A binder for this site had to solve two chemical problems at once: satisfying the backbone of an exposed β-strand, and covering hydrophobic helical surfaces bordered by charged side chains. The target was an Arc-like DNA binding domain-containing protein from Helicobacter, possibly just one domain of it, and the binder was a 90-residue minibinder.

Target: MSESIEINIEDRRFSISLAPLSARAQSEIRAFFSPDNEQKRVKIVELLQAYITKSEEHARLHQSLEHLYSEIEQTQKASKAEASNIDSPQIDILSSENL

Starting binder: MIADLADELVITEIDDDDDDDDDDDDDDDARRRLAKVLLYAIALLQFDEDEITAALLNPDPSNVRRTYRQVSRRMRETQDVAAEAIADFL

The two are predicted to dock like this:
Amino acid sequence: MSESIEINIEDRRFSISLAPLSARAQSEIRAFFSPDNEQKRVKIVELLQAYITKSEEHARLHQSLEHLYSEIEQTQKASKAEASNIDSPQIDILSSENL
Amino acid sequence: MIADLADELVITEIDDDDDDDDDDDDDDDARRRLAKVLLYAIALLQFDEDEITAALLNPDPSNVRRTYRQVSRRMRETQDVAAEAIADFL
Repeated sequence: MSESIEINIEDRRFSISLAPLSARAQSEIRAFFSPDNEQKRVKIVELLQAYITKSEEHARLHQSLEHLYSEIEQTQKASKAEASNIDSPQIDILSSENL
Repeated sequence: MIADLADELVITEIDDDDDDDDDDDDDDDARRRLAKVLLYAIALLQFDEDEITAALLNPDPSNVRRTYRQVSRRMRETQDVAAEAIADFL
């Protein structure tokens, strides 16, 4: 199941509960902080590098999710139009929605 | 509730040797906070990547909408907290 790990950042030790994280996230965090099951002394600059790298990858995935979200909105609008059975050779893209 | 994964991600500093060292508390506080914030942010970003990947593989409309909203909010909160901690460290 999920577990806690002890990590070392610039001579400060922290215990982190991985319980709320997915199995992949737990594996990545263990690999970064305890390669080969040995605690690594991690420097702040290494944490900053890791954060920047993860932020970049997250942004790419977020863009993919955003595109999928937009397509689903278009498809749901198209399904309503087909239920109306008026026509449908072209489906207008719904502009930005009210929030 | 769902917006507060931070409440479930428990990061606790274990007792260390600073008791013996004299103090220089200014830089220490900023560095300690930055370490905690970066650790938290990395974990959240990893969690978000998994949720996004699951939504991309199984694009149920309700799931995609929920995931997009949750991830977008967590990303903004994480960026705000990280930027503040970095500025305090510098």

Every structure and binding outcome here was a prediction, with no experiment behind it.

Initially, the binder's short strand paired with the target's strand around R13 to S17. Its first helix lay across target I7, I9, L47 and Y51, and its second followed the target helix from H58 to Q76. Each variant was compared with the parent, the best design up to that point.

The thing to know about L39M was that it left the predicted interaction essentially alone. Binder L39, on the first helix, sat among target I7, I16 and F33. Methionine kept these and reached target I9 and L47, but its flexibility may have offset the extra coverage.

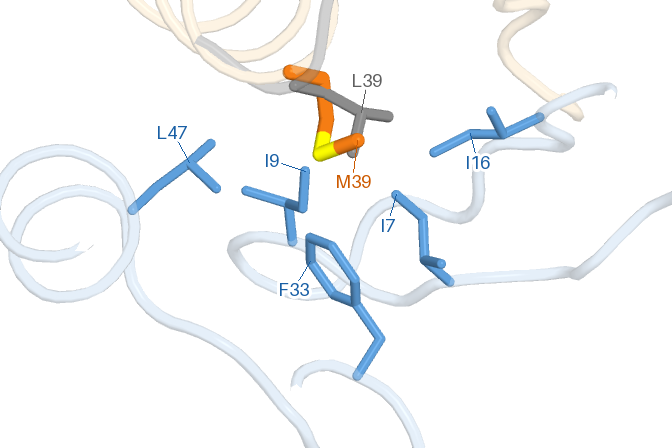
L39M with target I7, I9, I16, F33 and L47; in the close-ups, the old side chain is gray, the new one orange and the target blue. Dashes in these pictures mark polar contacts in a single prediction; only those that persist from model to model count as bonds in the text.

With D16E+Y68L in place, predicted binding was about the same as the parent's. Binder loop position 16 had no lasting contact either way. On the second helix, leucine gave up tyrosine's hydrogen bond to target E66 but retained contact with target L65, E66 and Y69 and added H62, suggesting that the hydroxyl was dispensable.

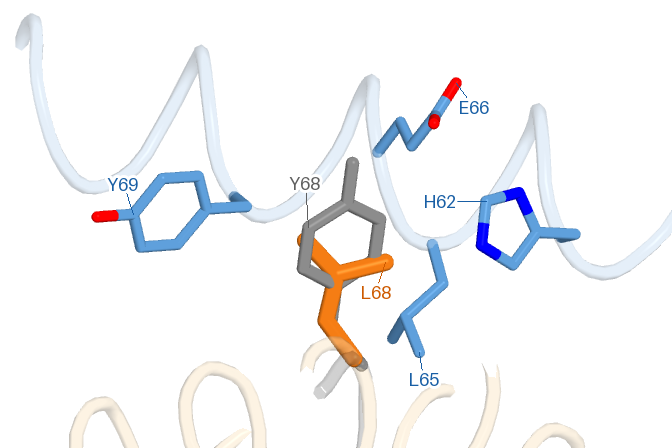
Y68L with target H62, L65, E66 and Y69.

The P61E+S72T variant looked neither better nor worse than the parent in the models. At the start of the binder's second helix, glutamate touched target I72 as proline had. Farther along, threonine preserved serine's hydrogen bond to target H62. The starting design remained the parent.

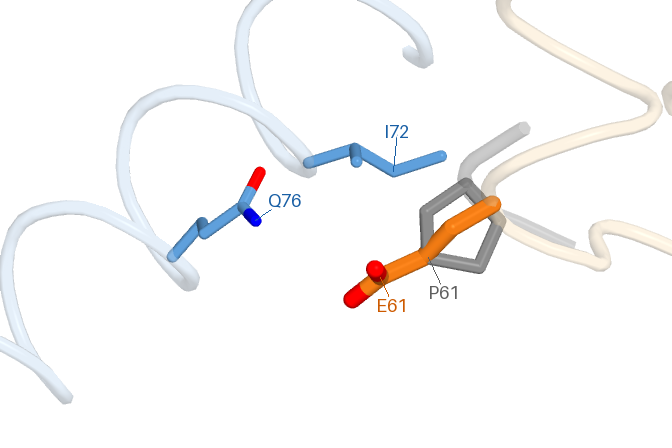
P61E with target I72 and Q76.

Making R32A left computed binding where it was. Binder R32, on the first helix, lay against target R12, pairing like charges. Alanine removed that pairing and still touched R12, so the repulsion was probably mild, or balanced by the longer side chain's packing.

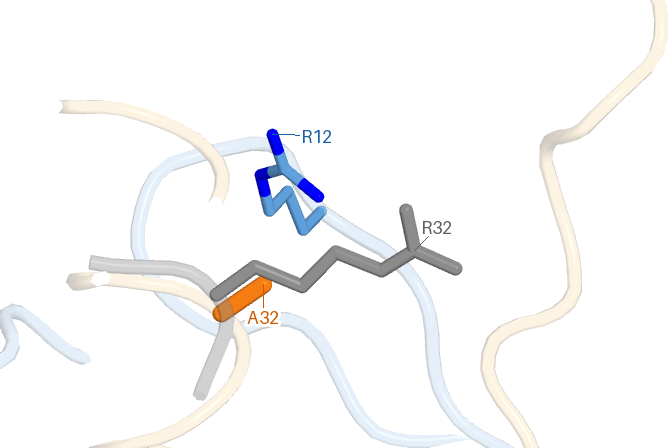
R32A with target R12.

A41R was predicted to be neutral for affinity. Both side chains on the binder's first helix met target Y51, and arginine found no charged partner. Binder L5 and I11 lost contact with target P20 and I16, respectively, while binder E49 gained target H58.

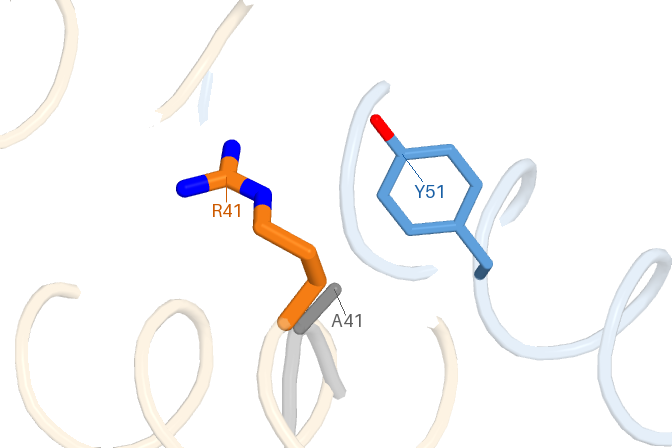
A41R with target Y51.

The main point about I11S+L45W was that the modelled interaction held roughly steady. On the binder's first helix, tryptophan covered the same target Y51, K54, S55 and H58 as leucine. On its strand, serine lost isoleucine's contacts with target F14 and I16. The backbone bonds to target S15 and S17 and binder E13's salt bridge to target R12 also disappeared. New contacts elsewhere may have compensated, but the structure did not clearly explain the tolerance.

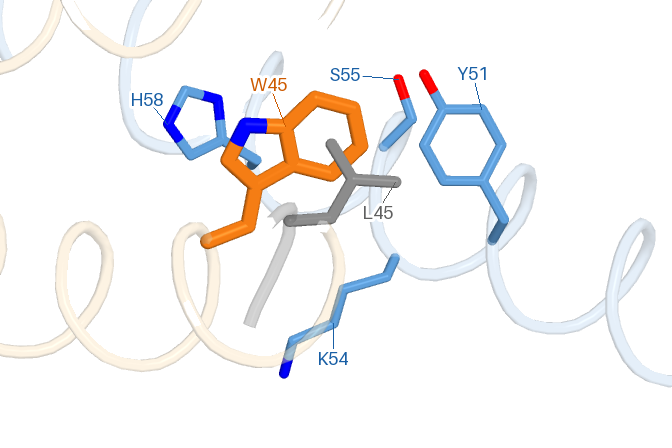
L45W with target Y51, K54, S55 and H58.

With E8R+L9W, predicted binding matched the parent's. Both binder loop residues had touched target P20. Arginine left it, while tryptophan stayed and extended to target I16 and L21. Binder L5 and D50 lost contacts too, so gains and losses may have cancelled.

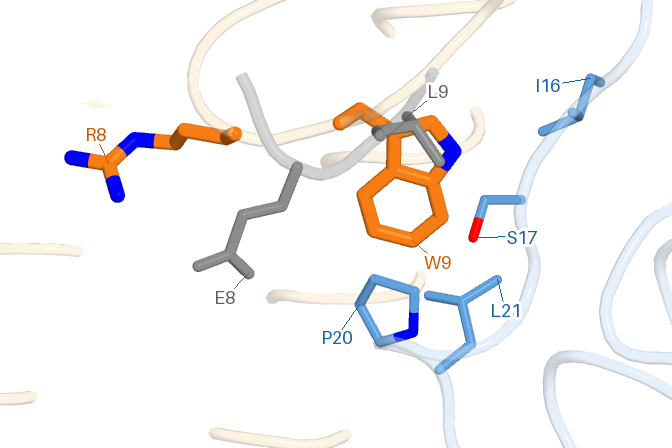
L9W and E8R with target I16, S17, P20 and L21.

The I14F+E49P variant looked like a worse binder than the parent in the prediction. Just past the binder's strand, I14 had contacted target E6, R13, F14 and S15, with a backbone bond to R13. Binder E49 had touched target L61 near the like-charged E57. The variant could not be placed reliably, so its contacts were unknown. Proline may have disrupted the first helix, or phenylalanine may have crowded the strand.

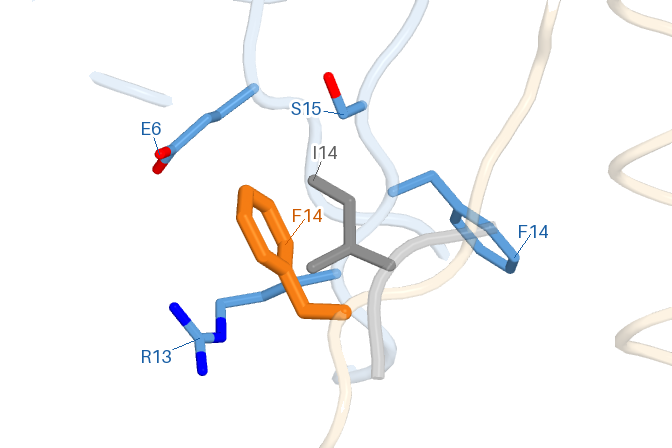
I14F with target E6, R13, F14 and S15.

After R65A, expected binding stayed put. Arginine on the binder's second helix had formed a salt bridge with target E73 and a hydrogen bond with target Q76. Alanine kept only the contact with target Y69. Such polar pairs compete with water, which may explain their small net value.

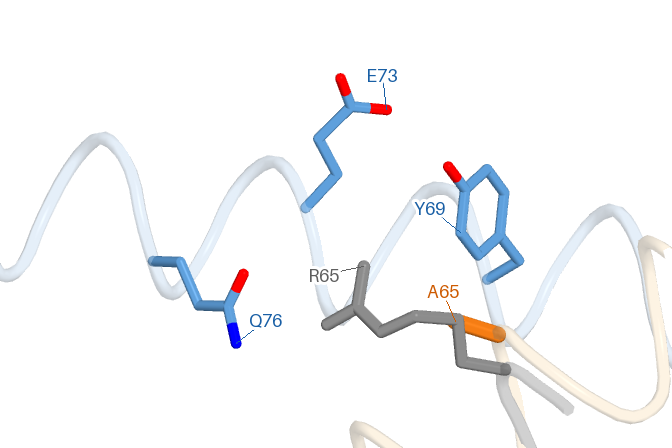
R65A with target Y69, E73 and Q76.

I11V was predicted to enhance affinity, and it became the parent. Valine on the binder's strand kept isoleucine's contacts with target F14 and I16. Binder A35 now reached target F14 too, although binder D50 lost its packing against target S22. A smaller β-branched residue, still well suited to a strand, perhaps let the surfaces settle closer.

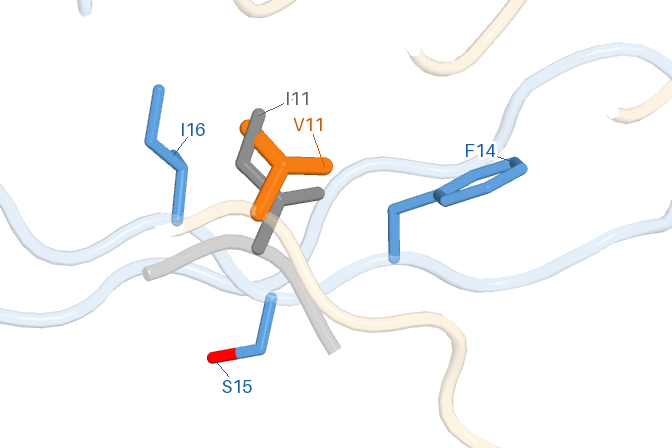
I11V with target F14, S15 and I16.

What mattered about E13Q+L39Y was that it weakened the predicted interaction. Glutamine on the binder's strand still touched target F14 but lost the salt bridge to target R12. Tyrosine retained target I16 and F33 but traded I7 and I9 for I29, and the binder's backbone bond to target S17 vanished. A bulky, polar-tipped ring may have suited this hydrophobic pocket poorly, though the lost charge could also have contributed.

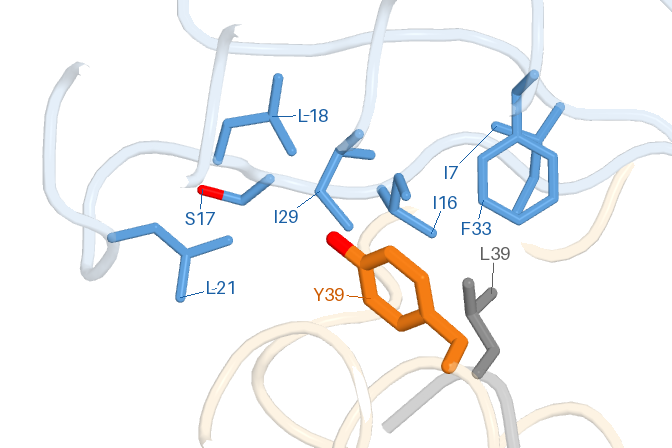
L39Y with target I7, I16, S17, L18, L21, I29 and F33.

With T78V, computed binding was about that of the parent. Threonine on the binder's second helix only grazed target Y51, and valine made no persistent contact, so its added hydrophobicity apparently had nothing to act on.

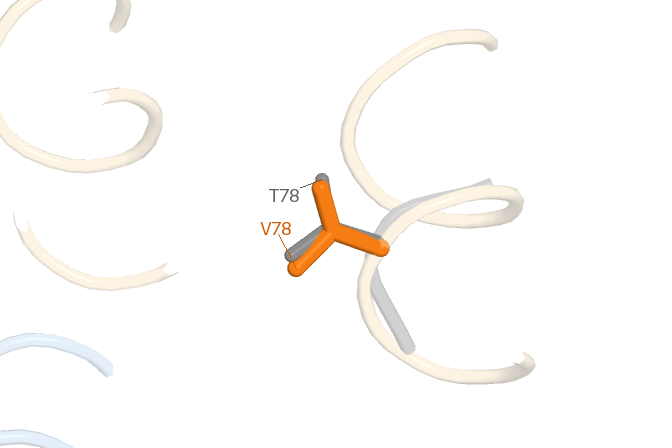
T78V, with no target residue near enough to be drawn.

The L39I+S72T variant looked like a better binder in the models, and both changes were carried forward. Isoleucine kept target I7, I9 and I16, released F33, and gained F14 and L47, bridging the target's strands and a helix. Threonine again hydrogen-bonded to target H62. Methionine had also reached L47 without benefit, so isoleucine's compact, branched shape may have mattered, but neither change was tested alone.

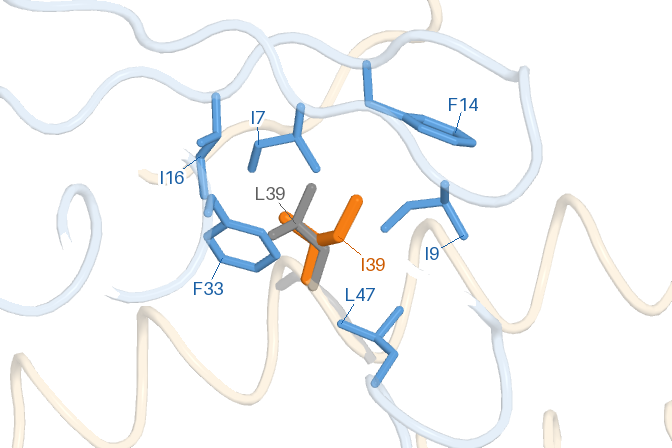
L39I with target I7, I9, F14, I16, F33 and L47.

Making E8Q+M75I raised predicted binding, and this became the parent. Glutamine kept the binder loop's contact with target P20 while removing a charge from a very acidic binder. On the second helix, isoleucine retained methionine's contact with target H58 but left H62, which binder V71 now touched. Reduced charge or a better fit around the histidines could each have helped.

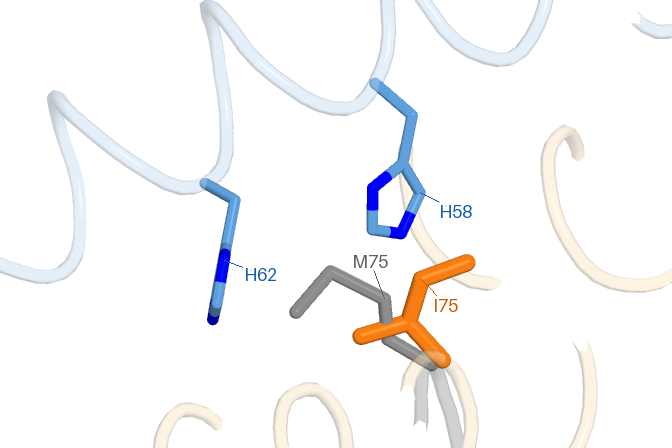
M75I with target H58 and H62.

L56F+Q70E was predicted to reduce affinity sharply. At the end of the binder's first helix, phenylalanine kept leucine's contacts with target S64 and L68 and added L65. Position 70, on the second helix, had no stable contact before or after. Binder P59 lost target L68, and binder E49 came near the like-charged target E28. The ring may have shifted the helices, or the added charge may have hurt, but the contacts hardly accounted for so large a drop.

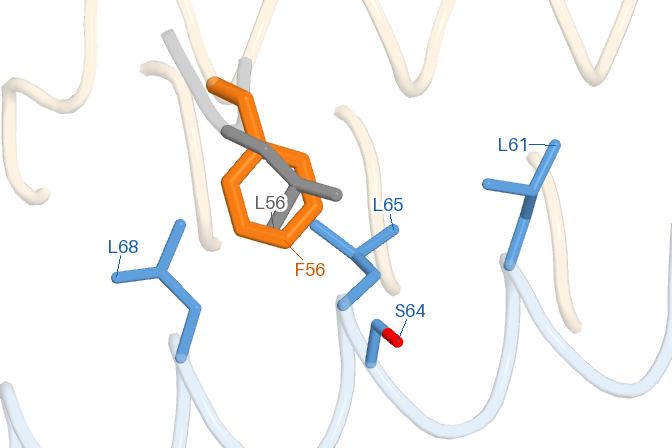
L56F with target L61, S64, L65 and L68.

The key fact about V10E+I14L was that it greatly weakened the modelled interaction. On the binder's strand, valine had only skimmed target S15 to S17, whereas glutamate rested against S17. Leucine preserved all of isoleucine's contacts, including the backbone bond to target R13. Farther away, binder Q46 lost its hydrogen bond to target E28 and binder F47 left target P20. Both changes removed β-branching, possibly destabilizing the strand, though the contacts left the size of the loss unexplained.

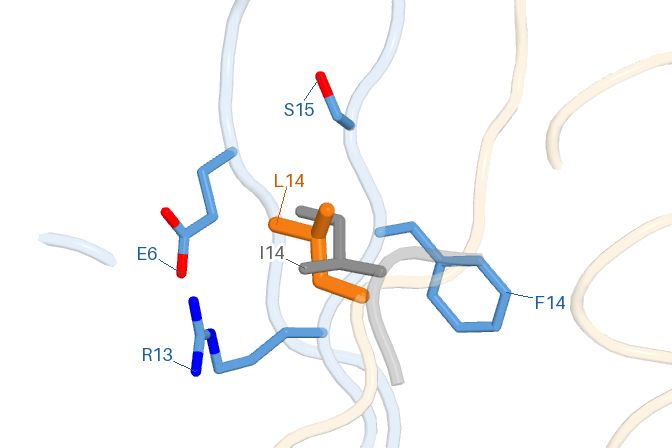
I14L with target E6, R13, F14 and S15.

With R31I in place, predicted binding was weaker than the parent's. Arginine on the binder's first helix had formed a salt bridge with target E10. Isoleucine still touched that acid but could not pair with its charge, and binder A35 lost target I9. Since this change came alone, the salt bridge seemed a real contributor.

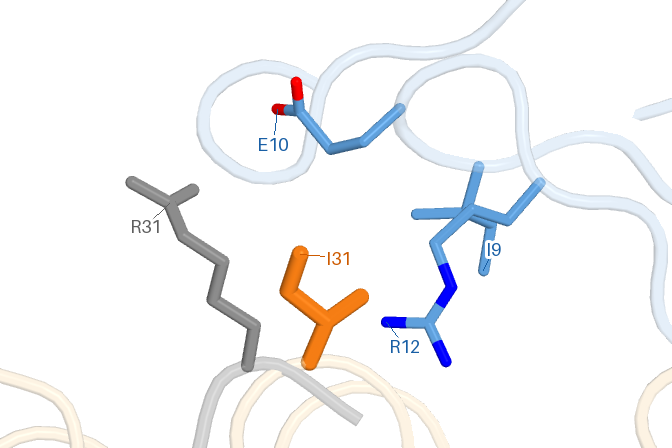
R31I with target I9, E10 and R12, the old binder laid onto the new pose.

The best design overall carried E8Q+I11V+L39I+S72T+M75I. It was predicted to bind far better than the starting design, with a confidently modelled interface.

Final binder: MIADLADQLVVTEIDDDDDDDDDDDDDDDARRRLAKVLIYAIALLQFDEDEITAALLNPDPSNVRRTYRQVTRRIRETQDVAAEAIADFL

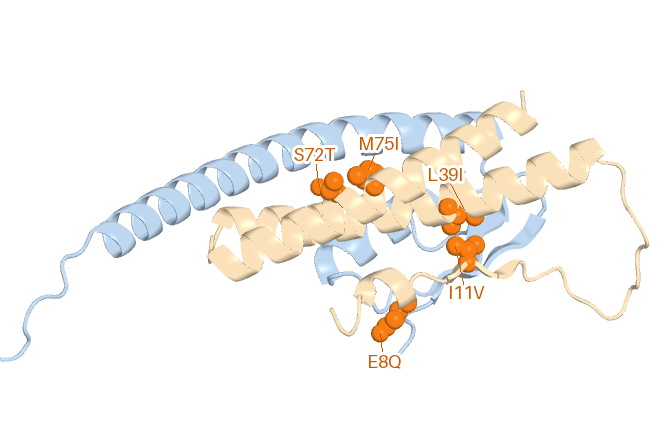
The final complex, with the target pale blue, the binder pale orange and side chains differing from the start as orange spheres.

For this target, the predictions favored compact hydrophobic residues around its strands: valine at binder position 11 against target F14 and I16, and, in combination with T72, isoleucine at 39 among target I7, I9, F14, I16 and L47. Binder T12 and I14 supplied backbone pairing, and arginine at 31 complemented target E10. Along the target's helices, the best design retained binder L38, I42 and L45 around target Y51, and binder I52, L56 and V64 along target L61 to I72, though most were never varied. It met target H58 and H62 with binder I75 and T72, and target P20 with neutral Q8.

The predictions tolerated changes at binder positions 32, 41, 65 and 78. They disfavored a hydrophobic replacement for binder R31. Less certainly, because these changes came in pairs, they argued against aromatic rings at binder 14, 39 or 56, proline at 49, losing the acid at 13, adding acids at 10 or 70, and giving up β-branching at 10 and 14.